Nanobody mutations against ATP synthase F1 subunit epsilon

The target was ATP synthase F1 subunit epsilon from an unclassified Spiroplasma.

Target sequence: MSIKLKIITPLEIFFDDDVEIVTVKTTEGYIGILEQHIPIVANLEIAQMFVKQHKKTYKLLISSGILYSTKKEVKILTDYIEYDDKAKDHLLQLAKDRHTKMTNF

Starting nanobody, numbered sequentially along the chain: QVQLVESGGGLVQAGGSLRLSCAASGSVSSIILIGWYRQAPGKERELVAAIIVGTGKIYYADSVKGRFTISRDNAKNTVYLQMNSLKPEDTAVYYCAAVLAEDFNFYWGQGTQVTVSS

Computed backbone of the complex, before any changes:
Amino acid sequence: MSIKLKIITPLEIFFDDDVEIVTVKTTEGYIGILEQHIPIVANLEIAQMFVKQHKKTYKLLISSGILYSTKKEVKILTDYIEYDDKAKDHLLQLAKDRHTKMTNF
Amino acid sequence: QVQLVESGGGLVQAGGSLRLSCAASGSVSSIILIGWYRQAPGKERELVAAIIVGTGKIYYADSVKGRFTISRDNAKNTVYLQMNSLKPEDTAVYYCAAVLAEDFNFYWGQGTQVTVSS
Repeated sequence: MSIKLKIITPLEIFFDDDVEIVTVKTTEGYIGILEQHIPIVANLEIAQMFVKQHKKTYKLLISSGILYSTKKEVKILTDYIEYDDKAKDHLLQLAKDRHTKMTNF
Repeated sequence: QVQLVESGGGLVQAGGSLRLSCAASGSVSSIILIGWYRQAPGKERELVAAIIVGTGKIYYADSVKGRFTISRDNAKNTVYLQMNSLKPEDTAVYYCAAVLAEDFNFYWGQGTQVTVSS
């Protein structure tokens, strides 16, 4: 009972492994993605994200990004992500600062 | 299956300019990210500039911001890196890379050498 999770940044592949559930925040709230979830494409907000693997839940801090999912796979492209041992406003502010500095348009 | 071919590298004096080109062929409609990376001797590969194709969002490394400009010619499936005000620190092999939507893997070109002399 697993789904493939692949997370990339413009620099590297951050994560590429099987997980039990991925929980992300979209503009409509948090959603959990399991195997057999209907395919979606969503914009992600700067938020904590949660990944359950081997019955343990890990917290990550992710900046804005794009999520693509299918029945068996979740793929995420983001410009900043890290494991969030103790997420605080300071870490979120650093992610916002990096996002602004890497400018788009 | 995408192939990337870099060109435009060479030897240039500090303060000079070069323009790199990356021609993409194959599964080009599947590219979601394309950009330039560089690796200097004894250092890890680093991001220089990249474009997210769907949104047009552009990223630059702080070390090149204001001096380098990435652009894309969609009709030719070619990405350019205009490098101005070159410094000896910019000496590296420059690689073009793309990420495909189907697997989110990085696909790399062969690289082109840029050497900036003082």

All structures and outcomes here are computed predictions, unverified by measurement.

1. T55V/K57N changed CDR2 of the starting design, the first parent. Thr55 had grazed target Ile66, while Lys57 had a salt bridge to target Asp79, a hydrogen bond to His99 and packing against Asn104. The pair was predicted to be neutral and was not kept. Val55 made no steady contact and Asn57 hardly reached Asp79, but new packing between binder Leu47 and target Pro10 may have compensated.

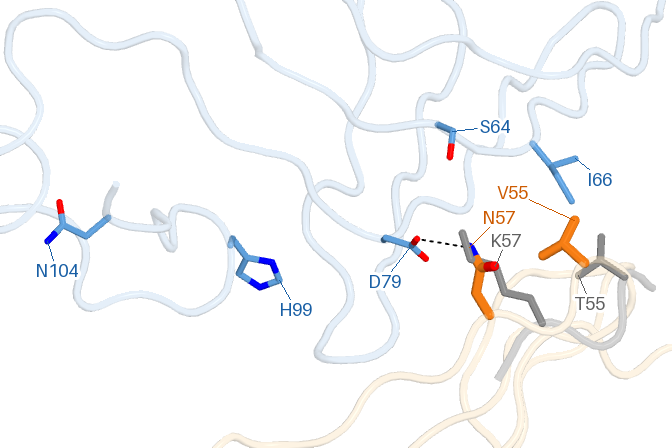
K57N and T55V, with old side chains gray, new ones orange, and target Ile66, Asp79, His99 and Asn104 blue. Throughout, dashed lines are the polar contacts of just the one model drawn; only those that persist from model to model count as bonds in the text.

2. I32L/I34V/I58T/Y59R spanned CDR1 and CDR2. Ile32 had brushed target Tyr68, Ile34 had no steady partner, Ile58 had grazed target Met102 and Thr103, and Tyr59 had rested on target Pro10, Asp79 and Met102. The predicted effect was positive, and this became the parent. Leu32 packed against Tyr68, while Arg59 kept Pro10 and hydrogen-bonded to the Asp79 backbone. Val34 and Thr58 made no steady contacts. Binder Leu47 and Phe106 gained target Leu11 and Ile8, respectively. Added hydrophobic packing may have helped, though this round isolated no single mutation.

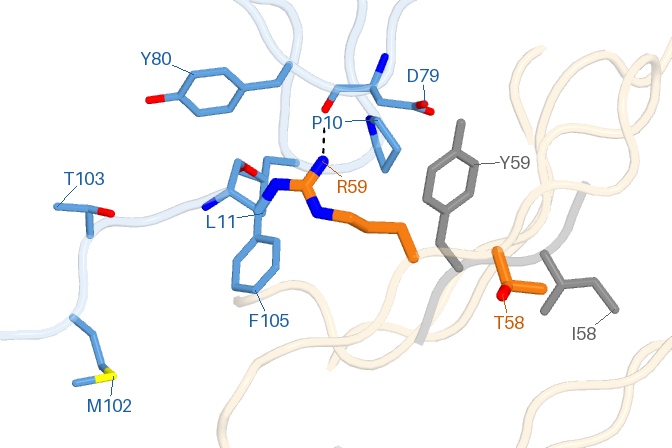
Y59R and I58T with target Pro10, Asp79, Met102 and Thr103.

3. In R59H/A101W/D103I/F104Q, Arg59 changed along with three CDR3 residues. The Ala101 backbone had hydrogen-bonded to target Lys75, and Asp103 had brushed target Lys6. Phe104 had lain against target Lys6, Ile8, Lys75, Ile76 and Leu77, its backbone bonded to Lys6. The set was predicted to be strongly deleterious. No reliable bound arrangement emerged. Placing polar glutamine on that largely hydrophobic patch was one plausible cause.

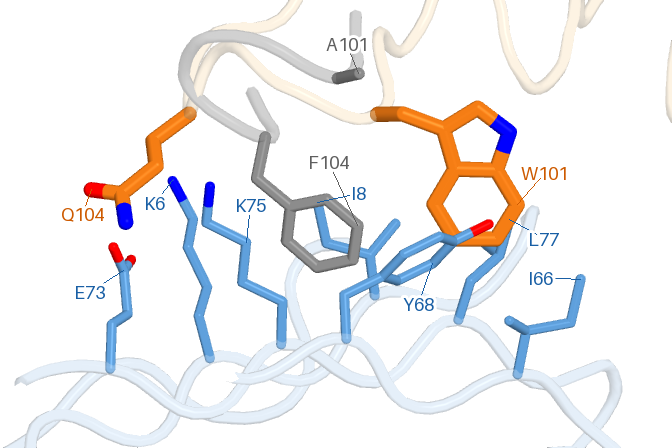
F104Q and A101W laid onto the parent's pose, with target Lys6, Ile8, Tyr68, Lys75 and Leu77.

4. F104M alone replaced the ring lying across the target strands that carry Ile8 and Leu77. It was expected to reduce affinity greatly. The nanobody could not be placed with confidence, suggesting that a flexible hydrophobic chain could not substitute for the flat, rigid ring.

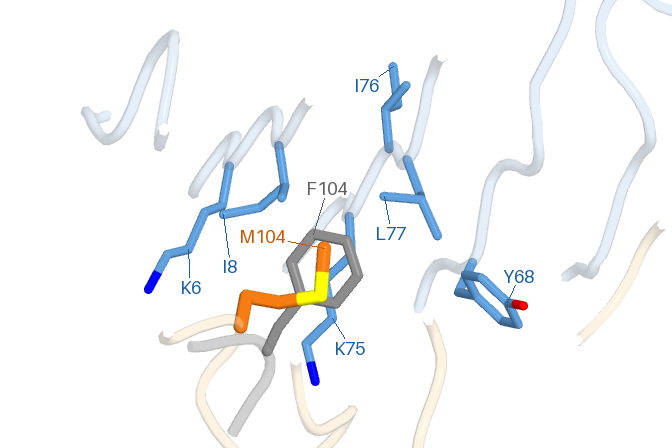
F104M with target Lys6, Ile8, Lys75, Ile76 and Leu77.

5. T55V/F104Y/N105D/F106R added a hydroxyl to that ring and altered three other sites. Thr55 had grazed target Ile66, Asn105 had brushed target Lys6, Ile8 and Ile13, and Phe106 had packed against target Ile8, Glu12 and Ile13. The predicted effect was strongly negative, and no dependable pose remained. Burying the hydroxyl or setting arginine against two isoleucines could have been costly, but the effects could not be separated.

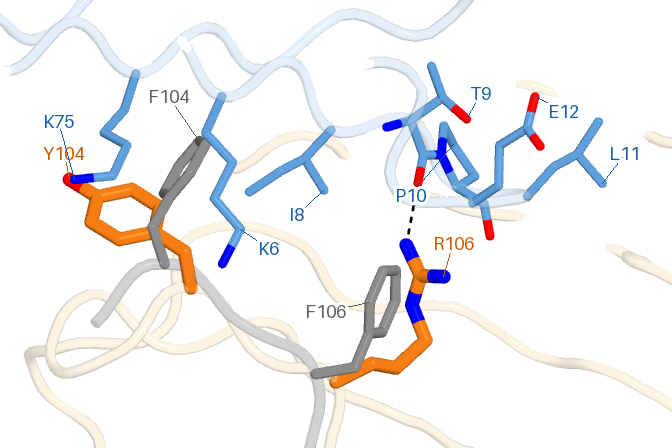
F104Y and F106R with target Lys6, Ile8, Glu12 and Lys75.

6. L33I/I52T altered Leu33, which had rested on target Pro10, and Ile52, which had rested on target Leu77. A large reduction in affinity was expected. The binding geometry became uncertain. Isoleucine branches nearer the backbone than leucine, and threonine is smaller and more polar than isoleucine, so either mutation might have spoiled a close hydrophobic fit.

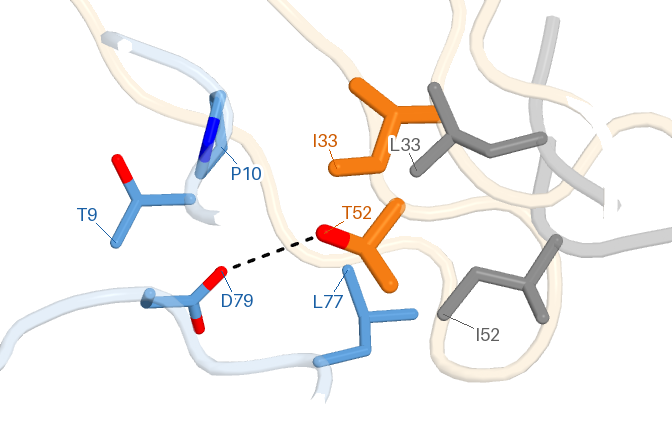
L33I and I52T with target Pro10, Leu77 and Asp79.

7. R59Y restored tyrosine where Arg59 had touched target Pro10 and bonded to the Asp79 backbone. The reversion was predicted to be neutral, so the parent stood. In a shifted pose, Tyr59 packed against both residues and hydrogen-bonded to Asp79, while binder Glu102 and Asn105 regained bonds to target Lys75 and Lys6. Arg59 alone therefore probably did not explain round 2.

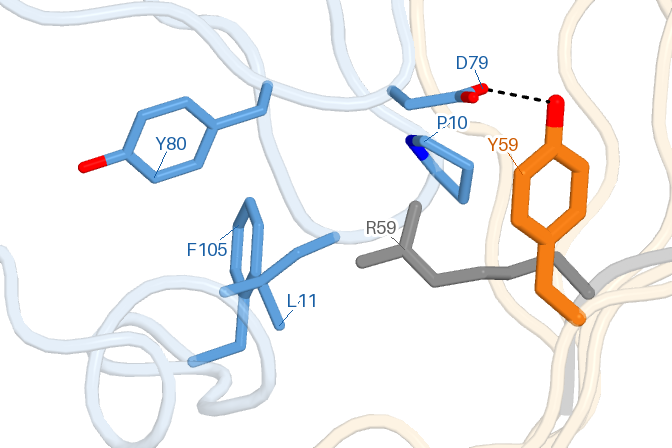
R59Y with target Pro10, Leu11 and Asp79.

8. K57S/R59V/A101D/N105I came next. In this parent, Lys57 had only grazed target Ser64 and Asp79, and Asn105 was similarly loose. Arg59 had held target Pro10 and Asp79, and the Ala101 backbone had bonded to target Lys75. The combination was predicted to be deleterious. Asp101 added a salt bridge to Lys75, but Ser57 and Ile105 lacked steady partners, Val59 scarcely reached Asp79, and binder Phe104 lost its bond to target Lys6. Those losses apparently outweighed the new charge pair.

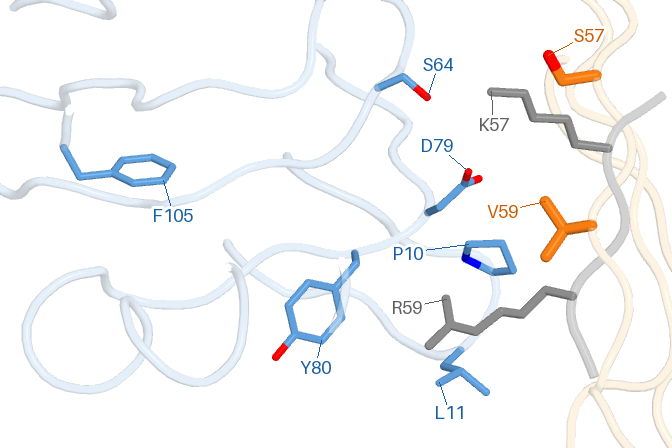
R59V and K57S with target Pro10, Ser64 and Asp79.

9. I52L moved a methyl branch in the side chain touching target Leu77. No appreciable change in affinity was expected, and Ile52 was retained. Leu52 instead met target Phe105, as did binder Leu33, and CDR3 regained bonds to target Lys75 and Lys6. One hydrophobic contact seemed to have been traded for another.

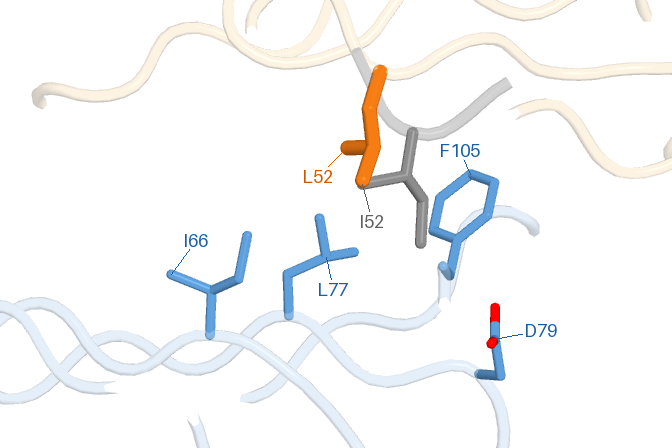
I52L with target Ile66, Leu77 and Phe105.

10. K57R/N105D replaced two lightly engaged residues: Lys57, beside target Ser64 and Asp79, and Asn105, beside target Lys6, Ile8 and Ile13. The pair was expected to enhance affinity and was carried into the new parent. Arg57 hydrogen-bonded to Ser64 and formed a salt bridge with Asp79, while Asp105 formed one with Lys6. Matching these opposite target charges probably helped, though each mutation's share was unknown.

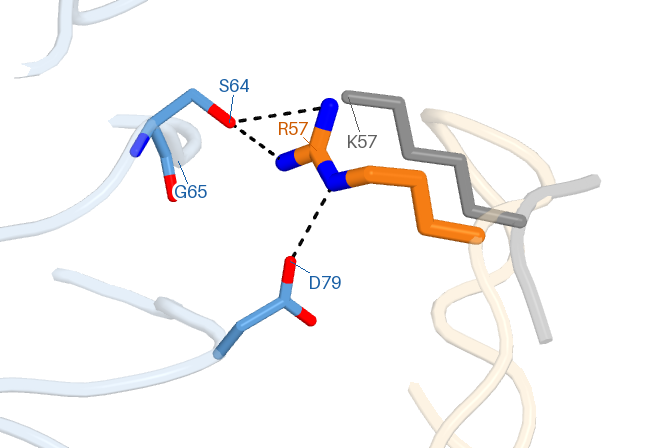
K57R with target Ser64, Gly65 and Asp79.

11. R59M/D103N removed two charges. Arg59 had contacted target Pro10 and the Asp79 backbone, and Asp103 had skimmed target Lys6. The predicted effect was negative. Asn103 remained just as peripheral, while Met59 packed against Pro10 and Asp79 without the hydrogen bond. Losing that bond was a possible cause, although the lost charge at 103 could also have mattered.

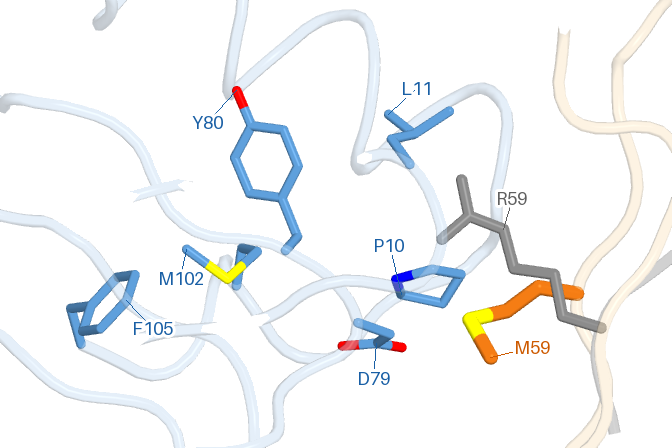
R59M with target Pro10, Leu11 and Asp79.

12. F104W enlarged the ring seated among target Lys6, Ile8, Lys75, Ile76 and Leu77. This was predicted to be deleterious. Trp104 kept the backbone bond and most packing, except that against Lys6. Binder Asp105 lost its salt bridge to Lys6, and binder Leu32 left target Tyr68. The larger ring apparently fitted only at the expense of other contacts.

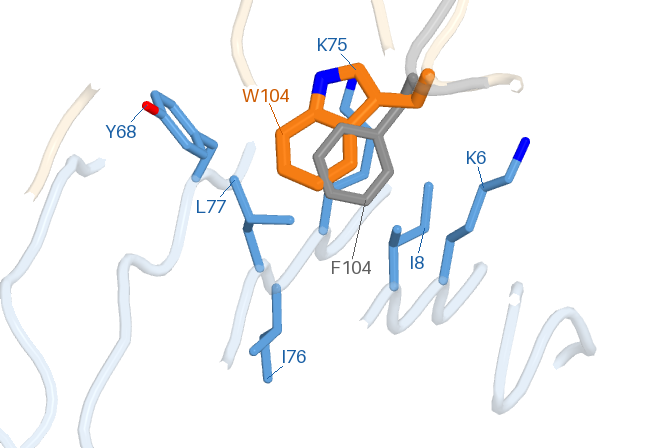
F104W with target Lys6, Ile8, Tyr68 and Leu77.

13. R59Y/D105E replaced the arginine at target Pro10 and Asp79 and lengthened the acid paired with target Lys6. It was expected to reduce affinity. The pose shifted, and Tyr59 packed without a hydrogen bond. Glu105 kept the salt bridge but approached target Asp16, and the backbone bond to Lys6 passed from binder Phe104 to Asp103. Repulsion between the acids or the missing bond at 59 may have been responsible.

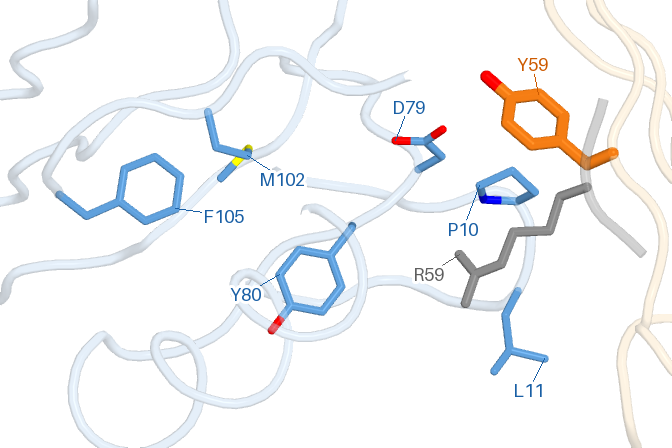
R59Y with target Pro10, Asp79 and Tyr80.

14. I52K/T55K put lysines where Ile52 had lain against target Leu77, Thr78 and Asp79, and Thr55 against target Ile66. The predicted effect was negative and large. In an altered pose, Lys52 met target Phe105 and Lys55 had no steady partner. Binder Leu32, Arg59 and Phe104 each lost an interaction. Charged side chains probably suited the nonpolar Ile66 and Leu77 surface poorly.

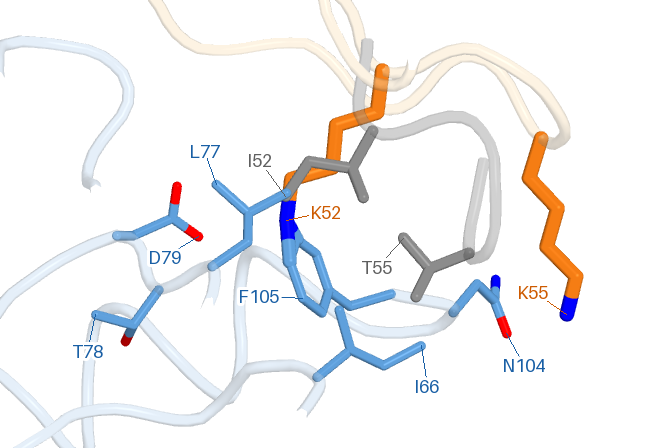
I52K and T55K with target Ile66, Leu77, Asp79 and Phe105.

15. R59Y was repeated alone, now replacing the contact with target Pro10 and Asp79 in a parent carrying Arg57 and Asp105. Here it was predicted to be deleterious. Tyr59 packed against both residues but lacked the hydrogen bond seen in round 7. The pose moved, and despite added CDR3 contacts, binder Leu47 and Ile52 lost target Leu11 and Asp79. Tyrosine may have matched arginine only when its surroundings let it bond to Asp79.

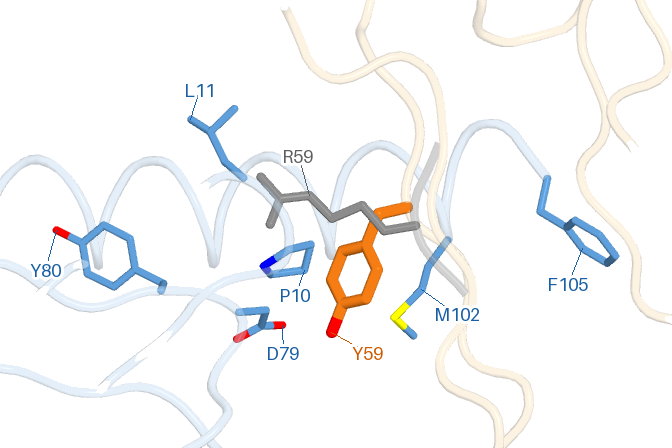
R59Y with target Pro10, Leu11 and Asp79.

16. A101L enlarged a CDR3 residue that had only skimmed target Lys75 in this parent. The mutation was predicted to be beneficial, and the variant became the parent. Leu101 packed against target Tyr68, and the backbones of both Leu101 and binder Glu102 hydrogen-bonded to Lys75. Leucine probably covered aromatic surface beyond alanine's reach and steadied the loop.

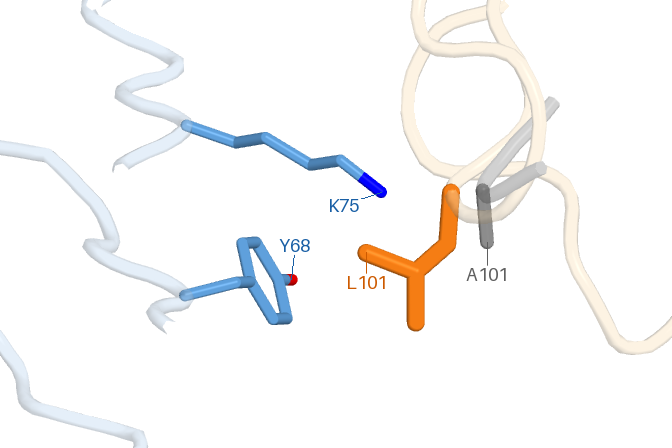
A101L with target Tyr68 and Lys75.

17. V28I changed a CDR1 residue with no steady target contact. The predicted effect was neutral, and Val28 stayed. Ile28 also lay away from the target. Binder Leu33 and Ile52 lost packing with target Leu77, as did Thr55 with target Ile66; the contacts did not explain why this carried no evident cost.

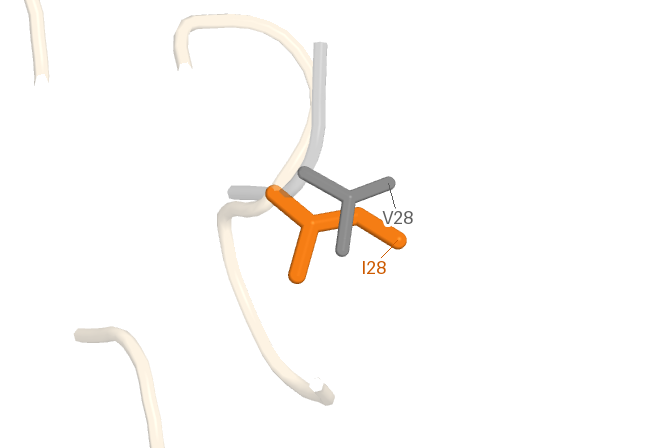
V28I, with no target residue near enough to draw.

18. G56D/F104M altered Gly56, which had no steady partner, and the ring covering target Lys6, Ile8, Lys75, Ile76 and Leu77. The pair was expected to reduce affinity sharply. Asp56 made no steady contact, and Met104 missed Ile76 and Leu77. Binder Arg57 and Asp105 lost their salt bridges, although Arg59 gained one with target Asp79. Round 4 made methionine the likelier cause, without excluding a contribution from Asp56.

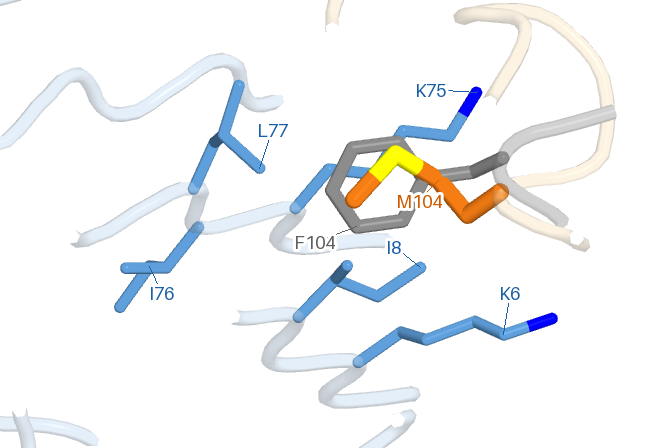
F104M with target Lys6, Ile8, Lys75, Ile76 and Leu77.

The best design came from round 16 and carried I32L/I34V/K57R/I58T/Y59R/A101L/N105D. Relative to the start, the predicted effect was strongly positive, with moderate confidence in the modelled interface.

Final sequence: QVQLVESGGGLVQAGGSLRLSCAASGSVSSILLVGWYRQAPGKERELVAAIIVGTGRTRYADSVKGRFTISRDNAKNTVYLQMNSLKPEDTAVYYCAAVLLEDFDFYWGQGTQVTVSS

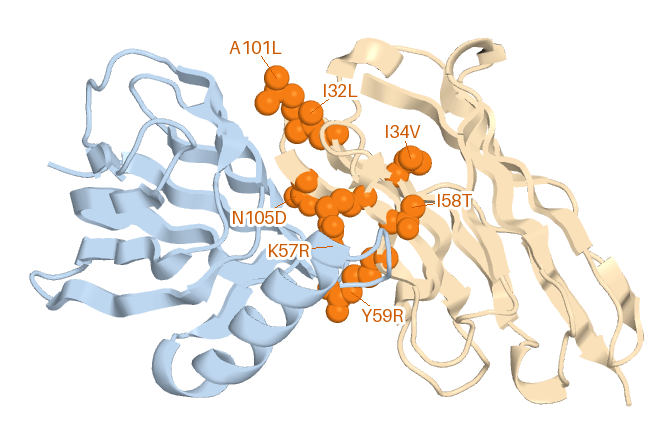
The final complex, with the target pale blue, the binder pale orange and side chains that differ from the start as orange spheres.

The predictions favored a binder that covered the target's hydrophobic strand surface. Binder Phe104 was central, sitting among target Lys6, Ile8 and Lys75 to Leu77, with binder Val99 and Phe106 also covering Ile8. Leucines at binder positions 32 and 101 suited target Tyr68. Binder Leu33, Leu47 and Ile52 supplied aliphatic packing around target Pro10, Leu11 and Leu77, with leucine tolerated at 52, and binder Tyr37 bonded to the Pro10 backbone.

Around that core, the predictions favored complementary polar groups: Asp105 for target Lys6, Arg59 for the target Asp79 backbone, and Arg57 for the Asp79 charge, although Arg57 also lay near the like-charged target Arg98. They argued against replacing Phe104, even with methionine or tryptophan. On evidence from combined mutations only, they also disfavored polar or charged residues at binder positions 52 and 106, lysine at 55, and nonpolar side chains at 59.